Client: The target is a stress responsive A/B barrel domain protein from Verrucomicrobiota. The site is a mostly helical surface with adjoining loops, and the binder is a 90-residue minibinder.

Target sequence: MLYHCVYFWLKPELTAEQRAEFRRGVETLKGIKSAAQVAVGVPAKTTPRPVIDASYDVALVVVCADVAAEAAYQVDPLHLAFVANFKTYWTRVQIYDSE

Starting binder: RRRFAEIFGFDEEFLRLAARAYFRLYGRPMTLRDFREFMAALYALMISFMDDEEERREIKREFRRLFRKYRVSYYDEETFLEIMRDLFGY

Computed backbone of the complex, before any changes:
């Protein structure tokens, strides 16, 4: 299994409506068939610790069978549309791919 | 076109991996409808990075050229990759 973990930092000037719009956009990625699982979240309200980076706004976790399935995820029309619609909403994206 | 592919990591090796995974997952060639859906999404993404009207017109002409050139009822993995190489200039 490949774990494709993505963290978004959104533009601070986005309105609450725009942030909700972004969140709904990320949720559409759950329709991508090449992914075994797609989860979307925000920083959890766990006890703060120095090793916890809670500075991001939205987390996306994609579980794929392998590198090839993740490549198919990347080119899926839903993913292409997400990037086209929302790339201007974030200031930073950080990705960790593991298996 | 090549610059766009590089920005998104859509090089030939990546597209080959993605295509193989897609065709293995679906177990059949793309229909024209499947291909049109993919190409529309790709077009929208490419346009979203273009500020210059002339660049947008050029991309539109290239997509029209590709649909004229590759007029088939089904798009297998080999045909799909051939079209991507033609589009991105590999």
């Amino acid at each position: 299994m490949l774990y494709h973990c993505v963290y978004f930092w959104l533009k601070p000037e986005l309105t609450a409506e725009q942030r909700a719009e972004f969140r709904r956009g990320v949720e559409t990625l759950k329709g991508i068939k090449s992914a075994a699982q797609v989860a979307v979240g925000v920083p959890a309200k766990t006890t703060p610790r120095p090793v916890i980076d809670a500075s991001y706004d939205v987390a996306l976790v994609v579980v794929c069978a392998d590198v090839a399935a993740e490549a198919a995820y990347q080119v899926d029309p839903l993913h292409l549309a997400f990037v086209a619609n929302f790339k201007t909403y974030w200031t930073r994206v950080q990705i960790y791919d593991s298996e | 076109r090549r610059r766009f592919a590089e920005i998104f990591g859509f090089d030939e090796e990546f597209l080959r991996l993605a295509a193989r995974a897609y065709f293995r997952l679906y177990g059949r060639p793309m229909t024209l409808r499947d291909f049109r859906e993919f190409m529309a999404a790709l077009y929208a993404l490419m346009i979203s990075f273009m500020d210059d009207e002339e660049e947008r017109r050029e991309i539109k002409r290239e997509f029209r050229r590709l649909f004229r050139k590759y007029r088939v009822s089904y798009y297998d993995e080999e045909t799909f990759l051939e079209i991507m190489r033609d589009l991105f200039g590999y």

Consultant: All structures and binding outcomes here are computed, and none comes from an experiment. Each trial is compared with the parent, meaning the best design so far.

Client: The first trial is F14W, L25Q and L42I. Binder F14 rests on target A71, Q74 and V75, L25 on target K33 and S34, and L42 on target L80. What happens?

Consultant: The modelled interface deteriorates sharply, and the binder has no reliable placement. A bulkier ring, a polar glutamine or a differently branched side chain could each disturb the fit, but their effects cannot be separated.

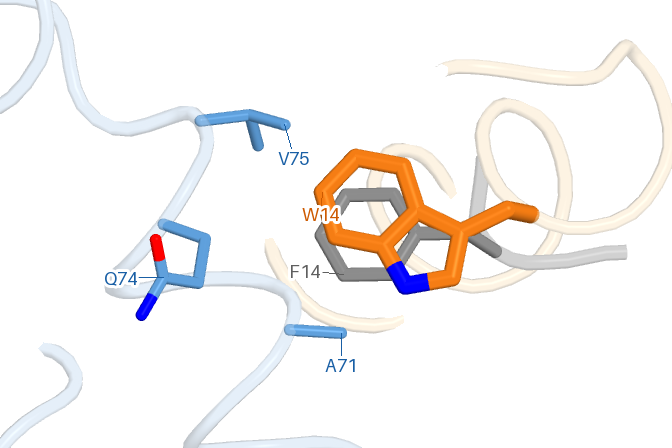
F14W is shown with target A71, Q74 and V75, with the old side chain gray, the new one orange and target residues blue. These views use one predicted model apiece and draw its polar contacts as dashes; the text counts only contacts that most of the models share.

Client: What about F10L and L42F? F10, in a binder loop, touches target V75 and L80, and L42 meets that same L80.

Consultant: This is a much poorer predicted binder, with no dependable bound arrangement. Shrinking one neighbour of target L80 while enlarging another may spoil the fit, even though both stay hydrophobic.

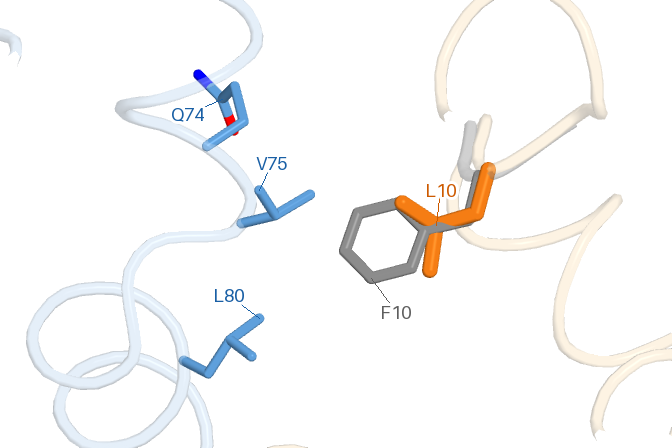
F10L appears beside target Q74, V75 and L80.

Client: Next are A21G and F67Y. A21, in binder helix 2, contacts target A68, while binder F67 has no lasting target contact.

Consultant: The pair is predicted to improve binding greatly, and this design becomes the parent. G21 grazes target A68, A69 and A72, Y67 stays off the interface, and binder R24 gains a salt bridge to target D66. Removing a methyl group may let helix 2 settle closer, though neither edit is tested alone.

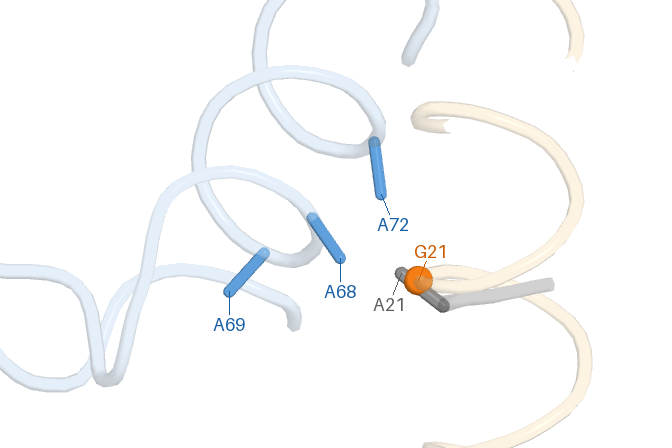
A21G is drawn with target A68, A69 and A72.

Client: And F10L, F14L and A18P? In this parent all three positions touch target V75. F14 and A18 also meet target A71, and F14 reaches target Q74.

Consultant: These edits are predicted to impair binding severely, leaving no trustworthy pose. Proline lacks the backbone hydrogen a helix needs and may distort helix 2, while the leucines offer less surface than the rings they replace.

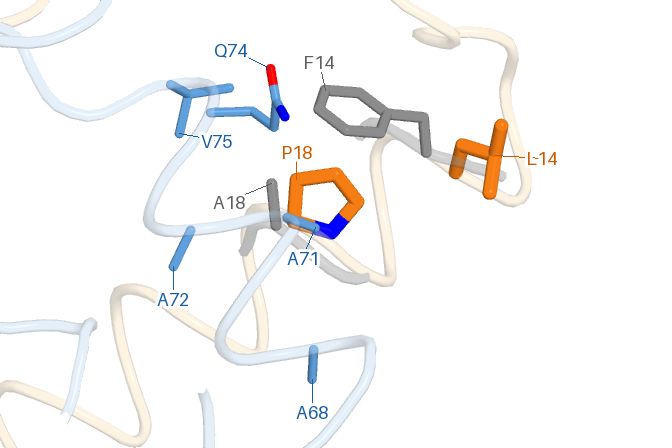
F14L and A18P are overlaid on the parent's pose near target A71, Q74 and V75.

Client: In binder helix 3, E37 lies against target P77, and A41 against target P77 and L80. How do E37V and A41L fare?

Consultant: The modelled interface deteriorates greatly. V37 only brushes target P77, L41 extends to target A81, and binder L17 picks up target V67. The contacts do not clearly explain the loss, although leucine may crowd a spot suited to alanine.

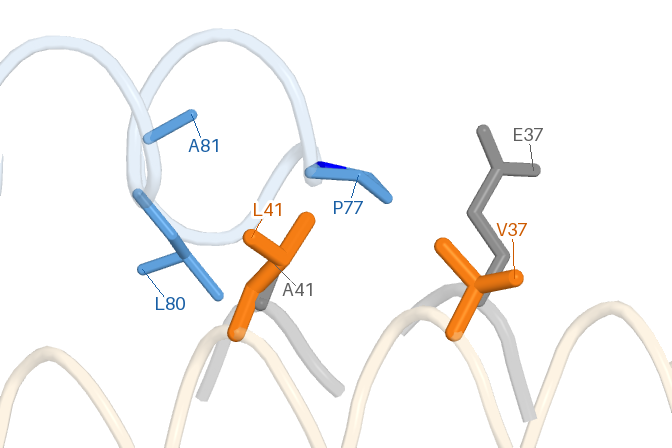
A41L and E37V are shown with target P77, L80 and A81.

Client: Then L45Q and S48F? L45 covers target L80, V83 and A84. S48 touches target A84 and has a backbone hydrogen bond with target K87.

Consultant: The result is a far poorer predicted binder. Q45 keeps only target L80, and F48 keeps target A84 without the hydrogen bond, though binder L17 gains target V67. Polar glutamine probably suits this hydrophobic patch badly, and the lost bond may add to the cost.

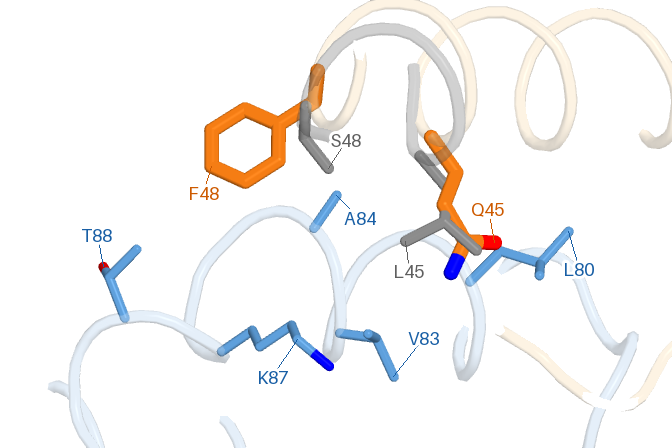
L45Q and S48F appear with target L80, V83, A84 and K87.

Client: What of F14Y and G21W? F14 sits on target A71, Q74 and V75, and G21 skims target A68, A69 and A72.

Consultant: Together they are predicted to impair binding strongly. Y14 trades target V75 for a hydrogen bond to target E70, W21 spreads over those alanines and target S34, and binder F10 regains target L80. However, binder R24 loses its salt bridge to target D66, perhaps because tryptophan wedges helix 2 outward.

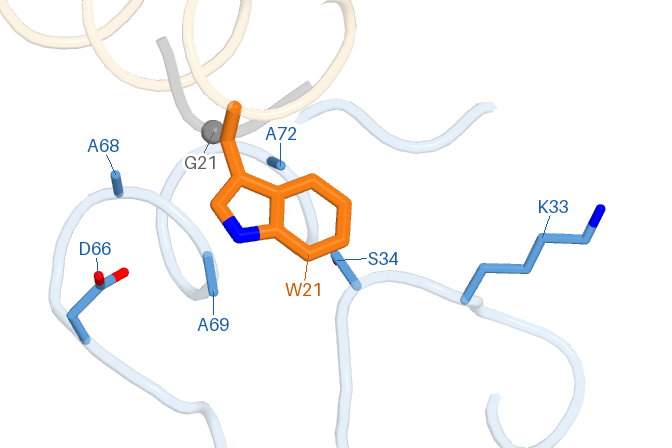
G21W is drawn among target S34, D66, A68, A69 and A72.

Client: Now R24E, F38N and L42V. R24 pairs with target D66, F38 contacts target V75 and L80, and L42 just reaches that L80.

Consultant: The modelled interface deteriorates drastically, and no reliable pose emerges. Glutamate would be expected to repel target D66, and the other edits strip away hydrophobic surface. Either could contribute.

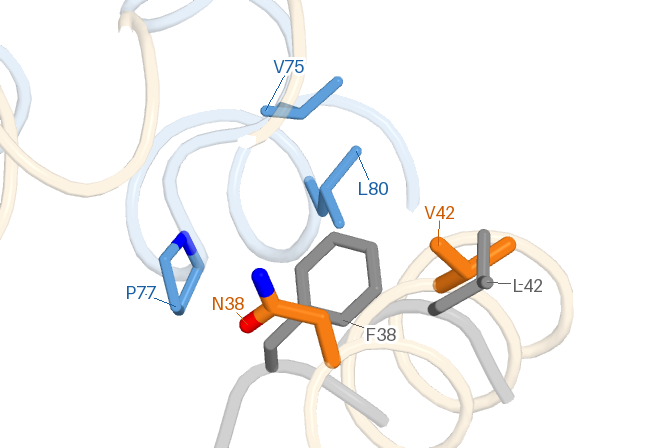
F38N and L42V are superimposed on the parent's pose beside target V75, P77 and L80.

Client: How about L25F, L45I and S48D? L25 touches target K33 and S34, L45 target L80, V83 and A84, and S48 target A84 and K87.

Consultant: They make a much poorer predicted binder. F25 keeps its partners, D48 forms a salt bridge with target K87, and binder L17 and F38 gain target V67 and P77, respectively. Yet both I45 and F38 lose target L80, and uncovering that leucine may outweigh the gains.

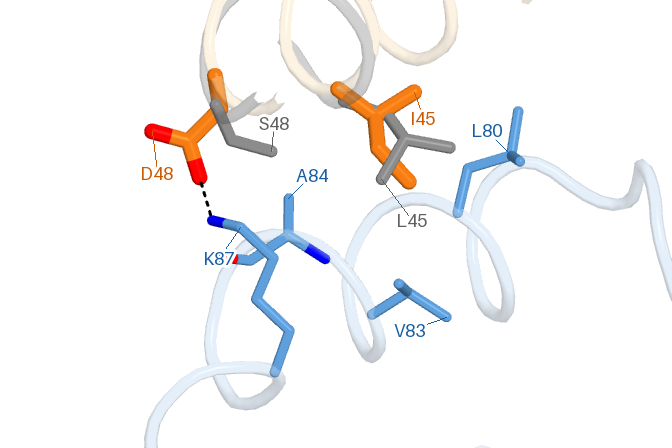
L45I and S48D are pictured with target L80, V83, A84 and K87.

Client: Next come F8M, F14K and A19Y. F8 meets target V83, F14 lies on target A71, Q74 and V75, and A19 has no stable target partner.

Consultant: The modelled interface improves, and these edits carry forward in the new parent. K14 forms a salt bridge with target E70 while still touching target A71 and Q74. M8 only grazes target V83, Y19 stays clear, and binder F10 and L17 gain target L80 and V67, respectively. Lysine plausibly supplies both a carbon chain for packing and a matching charge, but its effect is not isolated.

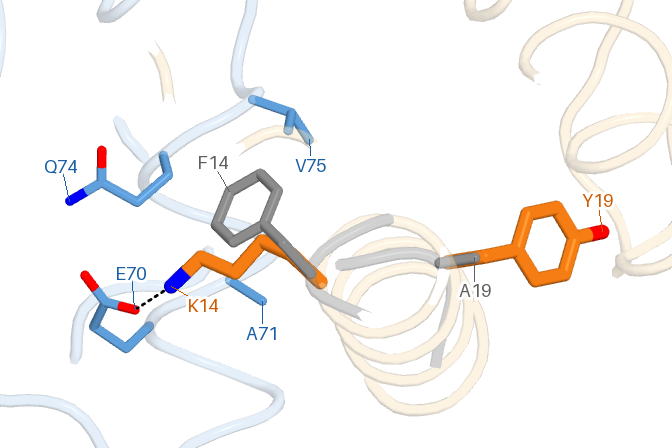
F14K and A19Y are shown with target E70, A71, Q74 and V75.

Client: What do G21A and F49L do? G21 lightly contacts target A68 and A72, and F49 leans on target K87.

Consultant: They are predicted to impair binding greatly. A21 contacts target A68, and L49 retains target K87. Along binder helix 2, K14 loses its salt bridge, L17 loses target V67, and A18 shifts from target V75 to A72. This suggests that even a methyl group at 21 displaces the helix, although F49L may share the blame.

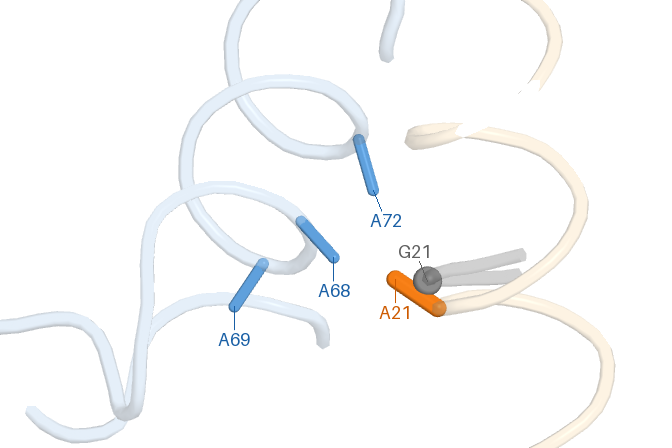
G21A appears beside target A68, A69 and A72.

Client: And D34E with Y43H? Neither binder residue consistently touches the target.

Consultant: Predicted binding is essentially unchanged, and the parent stays. The replacements also make no lasting contact, which probably explains the tolerance.

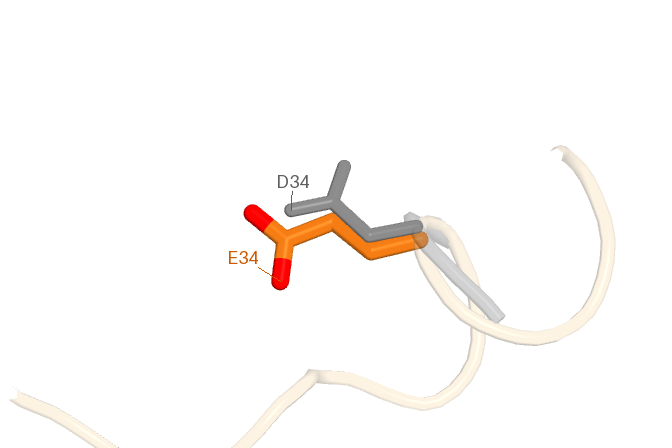
D34E is shown with no target residue near enough to draw.

Client: Then Y22F and A41Q? Y22 brushes target A72, and A41 sits against target P77 and L80.

Consultant: This is a poorer predicted binder. Both positions keep their partners, but binder S48 loses its contact with target A84. The longer glutamine may nudge helix 3, consistent with the earlier trial containing A41L.

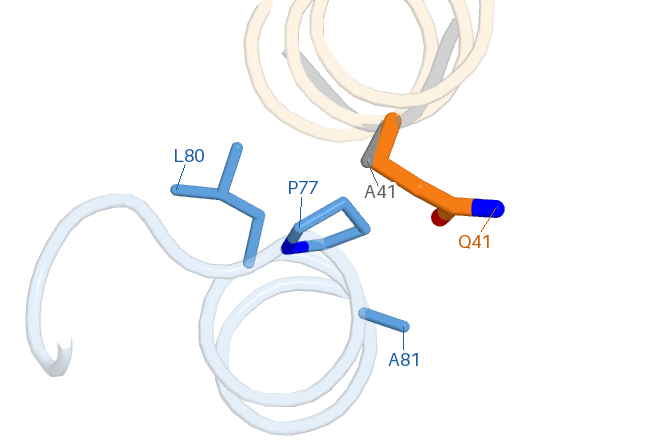
A41Q is drawn with target P77, L80 and A81.

Client: What about F10L and R24Y? F10 covers target V75 and L80, and R24 has its salt bridge to target D66.

Consultant: Here the modelled interface deteriorates markedly. L10 merely skims target V75, Y24 finds no steady partner, and binder L17 loses target A68. The likely cost is weaker anchoring near both ends of helix 2.

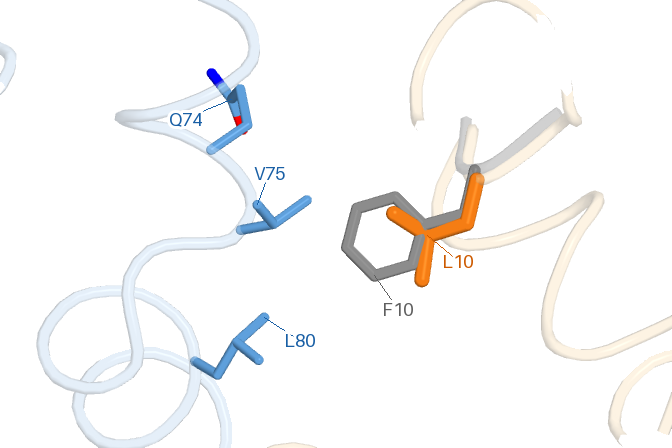
F10L is pictured near target Q74, V75 and L80.

Client: Now L25A, R33A and L45A. L25 meets target K33 and S34, binder R33 has no regular target contact, and L45 spans target L80, V83 and A84.

Consultant: The set is predicted to impair binding. A25 touches target S34 and makes a backbone hydrogen bond with target K33, while A45 reaches only target L80. Binder M8, F10 and Y26 gain contact with target V83, Q74 and K33, respectively, but apparently cannot make up for the missing leucines.

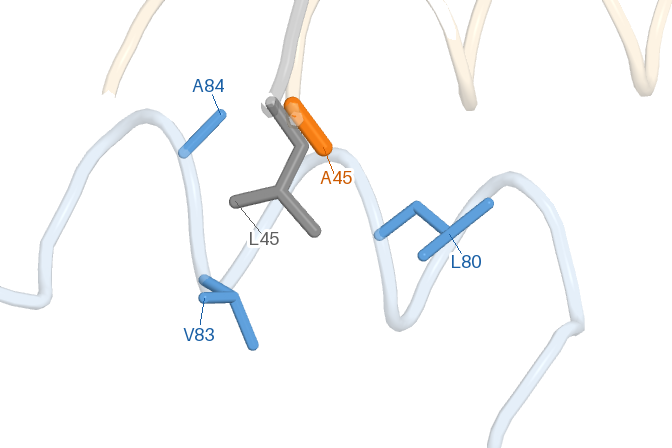
L45A appears with target L80, V83 and A84.

Client: How do L17T, A41I and L45H fare? L17 rests on target V67 and A68, A41 on target P77 and L80, and L45 on target L80, V83 and A84.

Consultant: The variant is a far poorer predicted binder and cannot be placed with confidence. Threonine and histidine would bring polar groups to nonpolar patches, and isoleucine may be too bulky at 41.

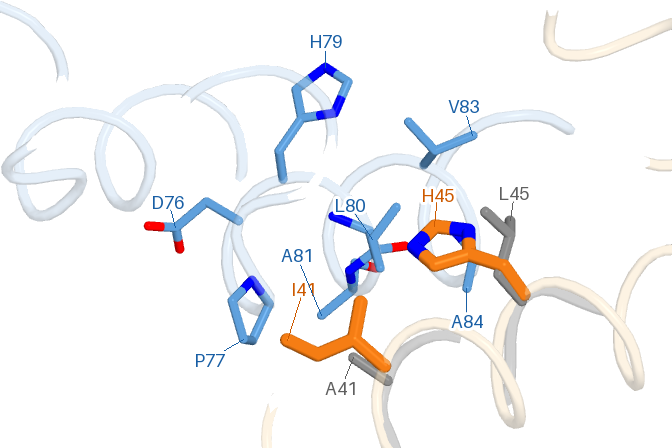
L45H and A41I are laid over the parent's pose near target P77, L80, V83 and A84.

Client: And E37L with S48D? E37 contacts target P77, while S48 has target A84 and the backbone hydrogen bond with target K87.

Consultant: The modelled interface deteriorates. L37 hardly reaches target P77. D48 lies against target K87 and forms a salt bridge, but binder F49 loses its hold on that lysine. The new charge pair may simply displace more useful contacts.

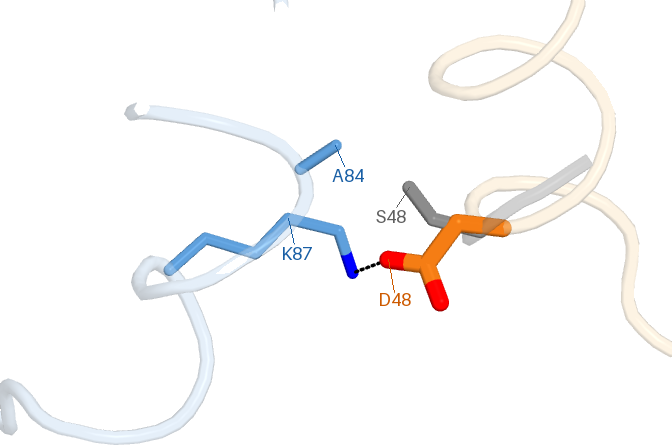
S48D is shown beside target A84 and K87.

Client: What of R3E, F23L and R28G? None of these binder residues has a persistent target contact.

Consultant: Predicted binding stays about level, so the parent is kept. The new residues remain off the interface, where changes in charge and size seem to matter little.

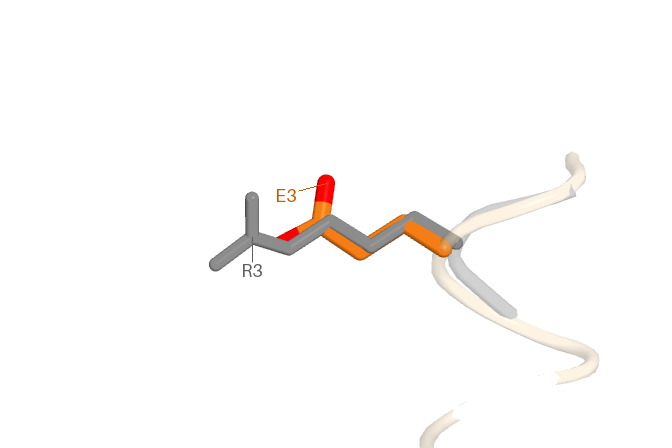
R3E is drawn without target residues, as none lies close enough.

Client: Then K14P, A18M and Y22F? K14 pairs with target E70 and touches target A71 and Q74, A18 meets target A71 and V75, and Y22 grazes target A72.

Consultant: These are predicted to impair binding severely, with no credible bound pose. Proline removes the charge and may disturb helix 2, while methionine may not fit the space alanine occupies.

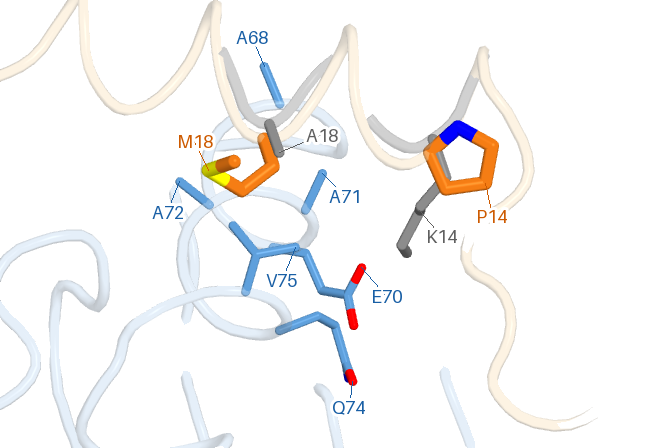
A18M and K14P are overlaid on the parent's pose with target E70, A71, Q74 and V75.

Client: Which design is best overall?

Consultant: The one carrying A21G, F67Y, F8M, F14K and A19Y. It is a far better predicted binder than the start, and its interface is modelled with confidence.

Final binder: RRRFAEIMGFDEEKLRLAYRGYFRLYGRPMTLRDFREFMAALYALMISFMDDEEERREIKREFRRLYRKYRVSYYDEETFLEIMRDLFGY

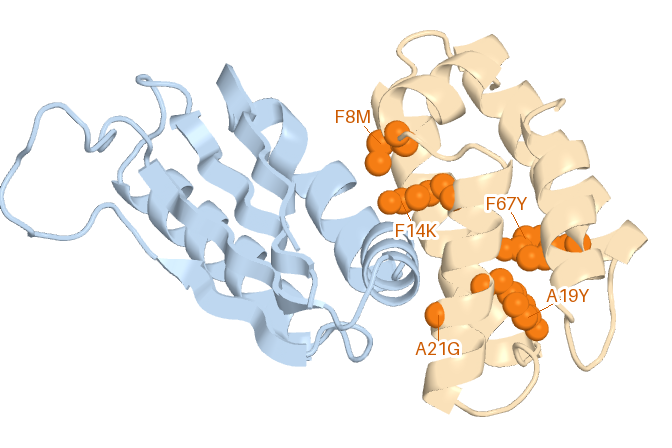
The whole final complex shows the target in pale blue and the binder in pale orange, with side chains that differ from the start as orange spheres.

Client: So what does this target want from a binder?

Consultant: The edits come in groups, so the preferences of single positions are inferences. The predictions favor hydrophobic cover over target V75, L80, V83 and A84, supplied by the rings of binder F10 and F38 and by L45. Binder L17 covers target V67 and A68, and binder L25 meets target K33 and S34.

Where the helices approach closely, the predictions favor small binder residues: glycine at 21 and alanine at 18 and 41. They also favor positive charges, with binder K14 facing target E70 and binder R24 facing target D66. Along binder helix 3, E37 rests on target P77, while S48 and F49 hold target K87.

They argue against proline in helix 2, bulk at the small positions, leucine at 10, polar or shortened replacements at the hydrophobic anchors, and loss of the positive charges. Both trials with aspartate at 48 give poorer predicted binders despite its salt bridge, so avoid gaining a new contact at the expense of the packing around it.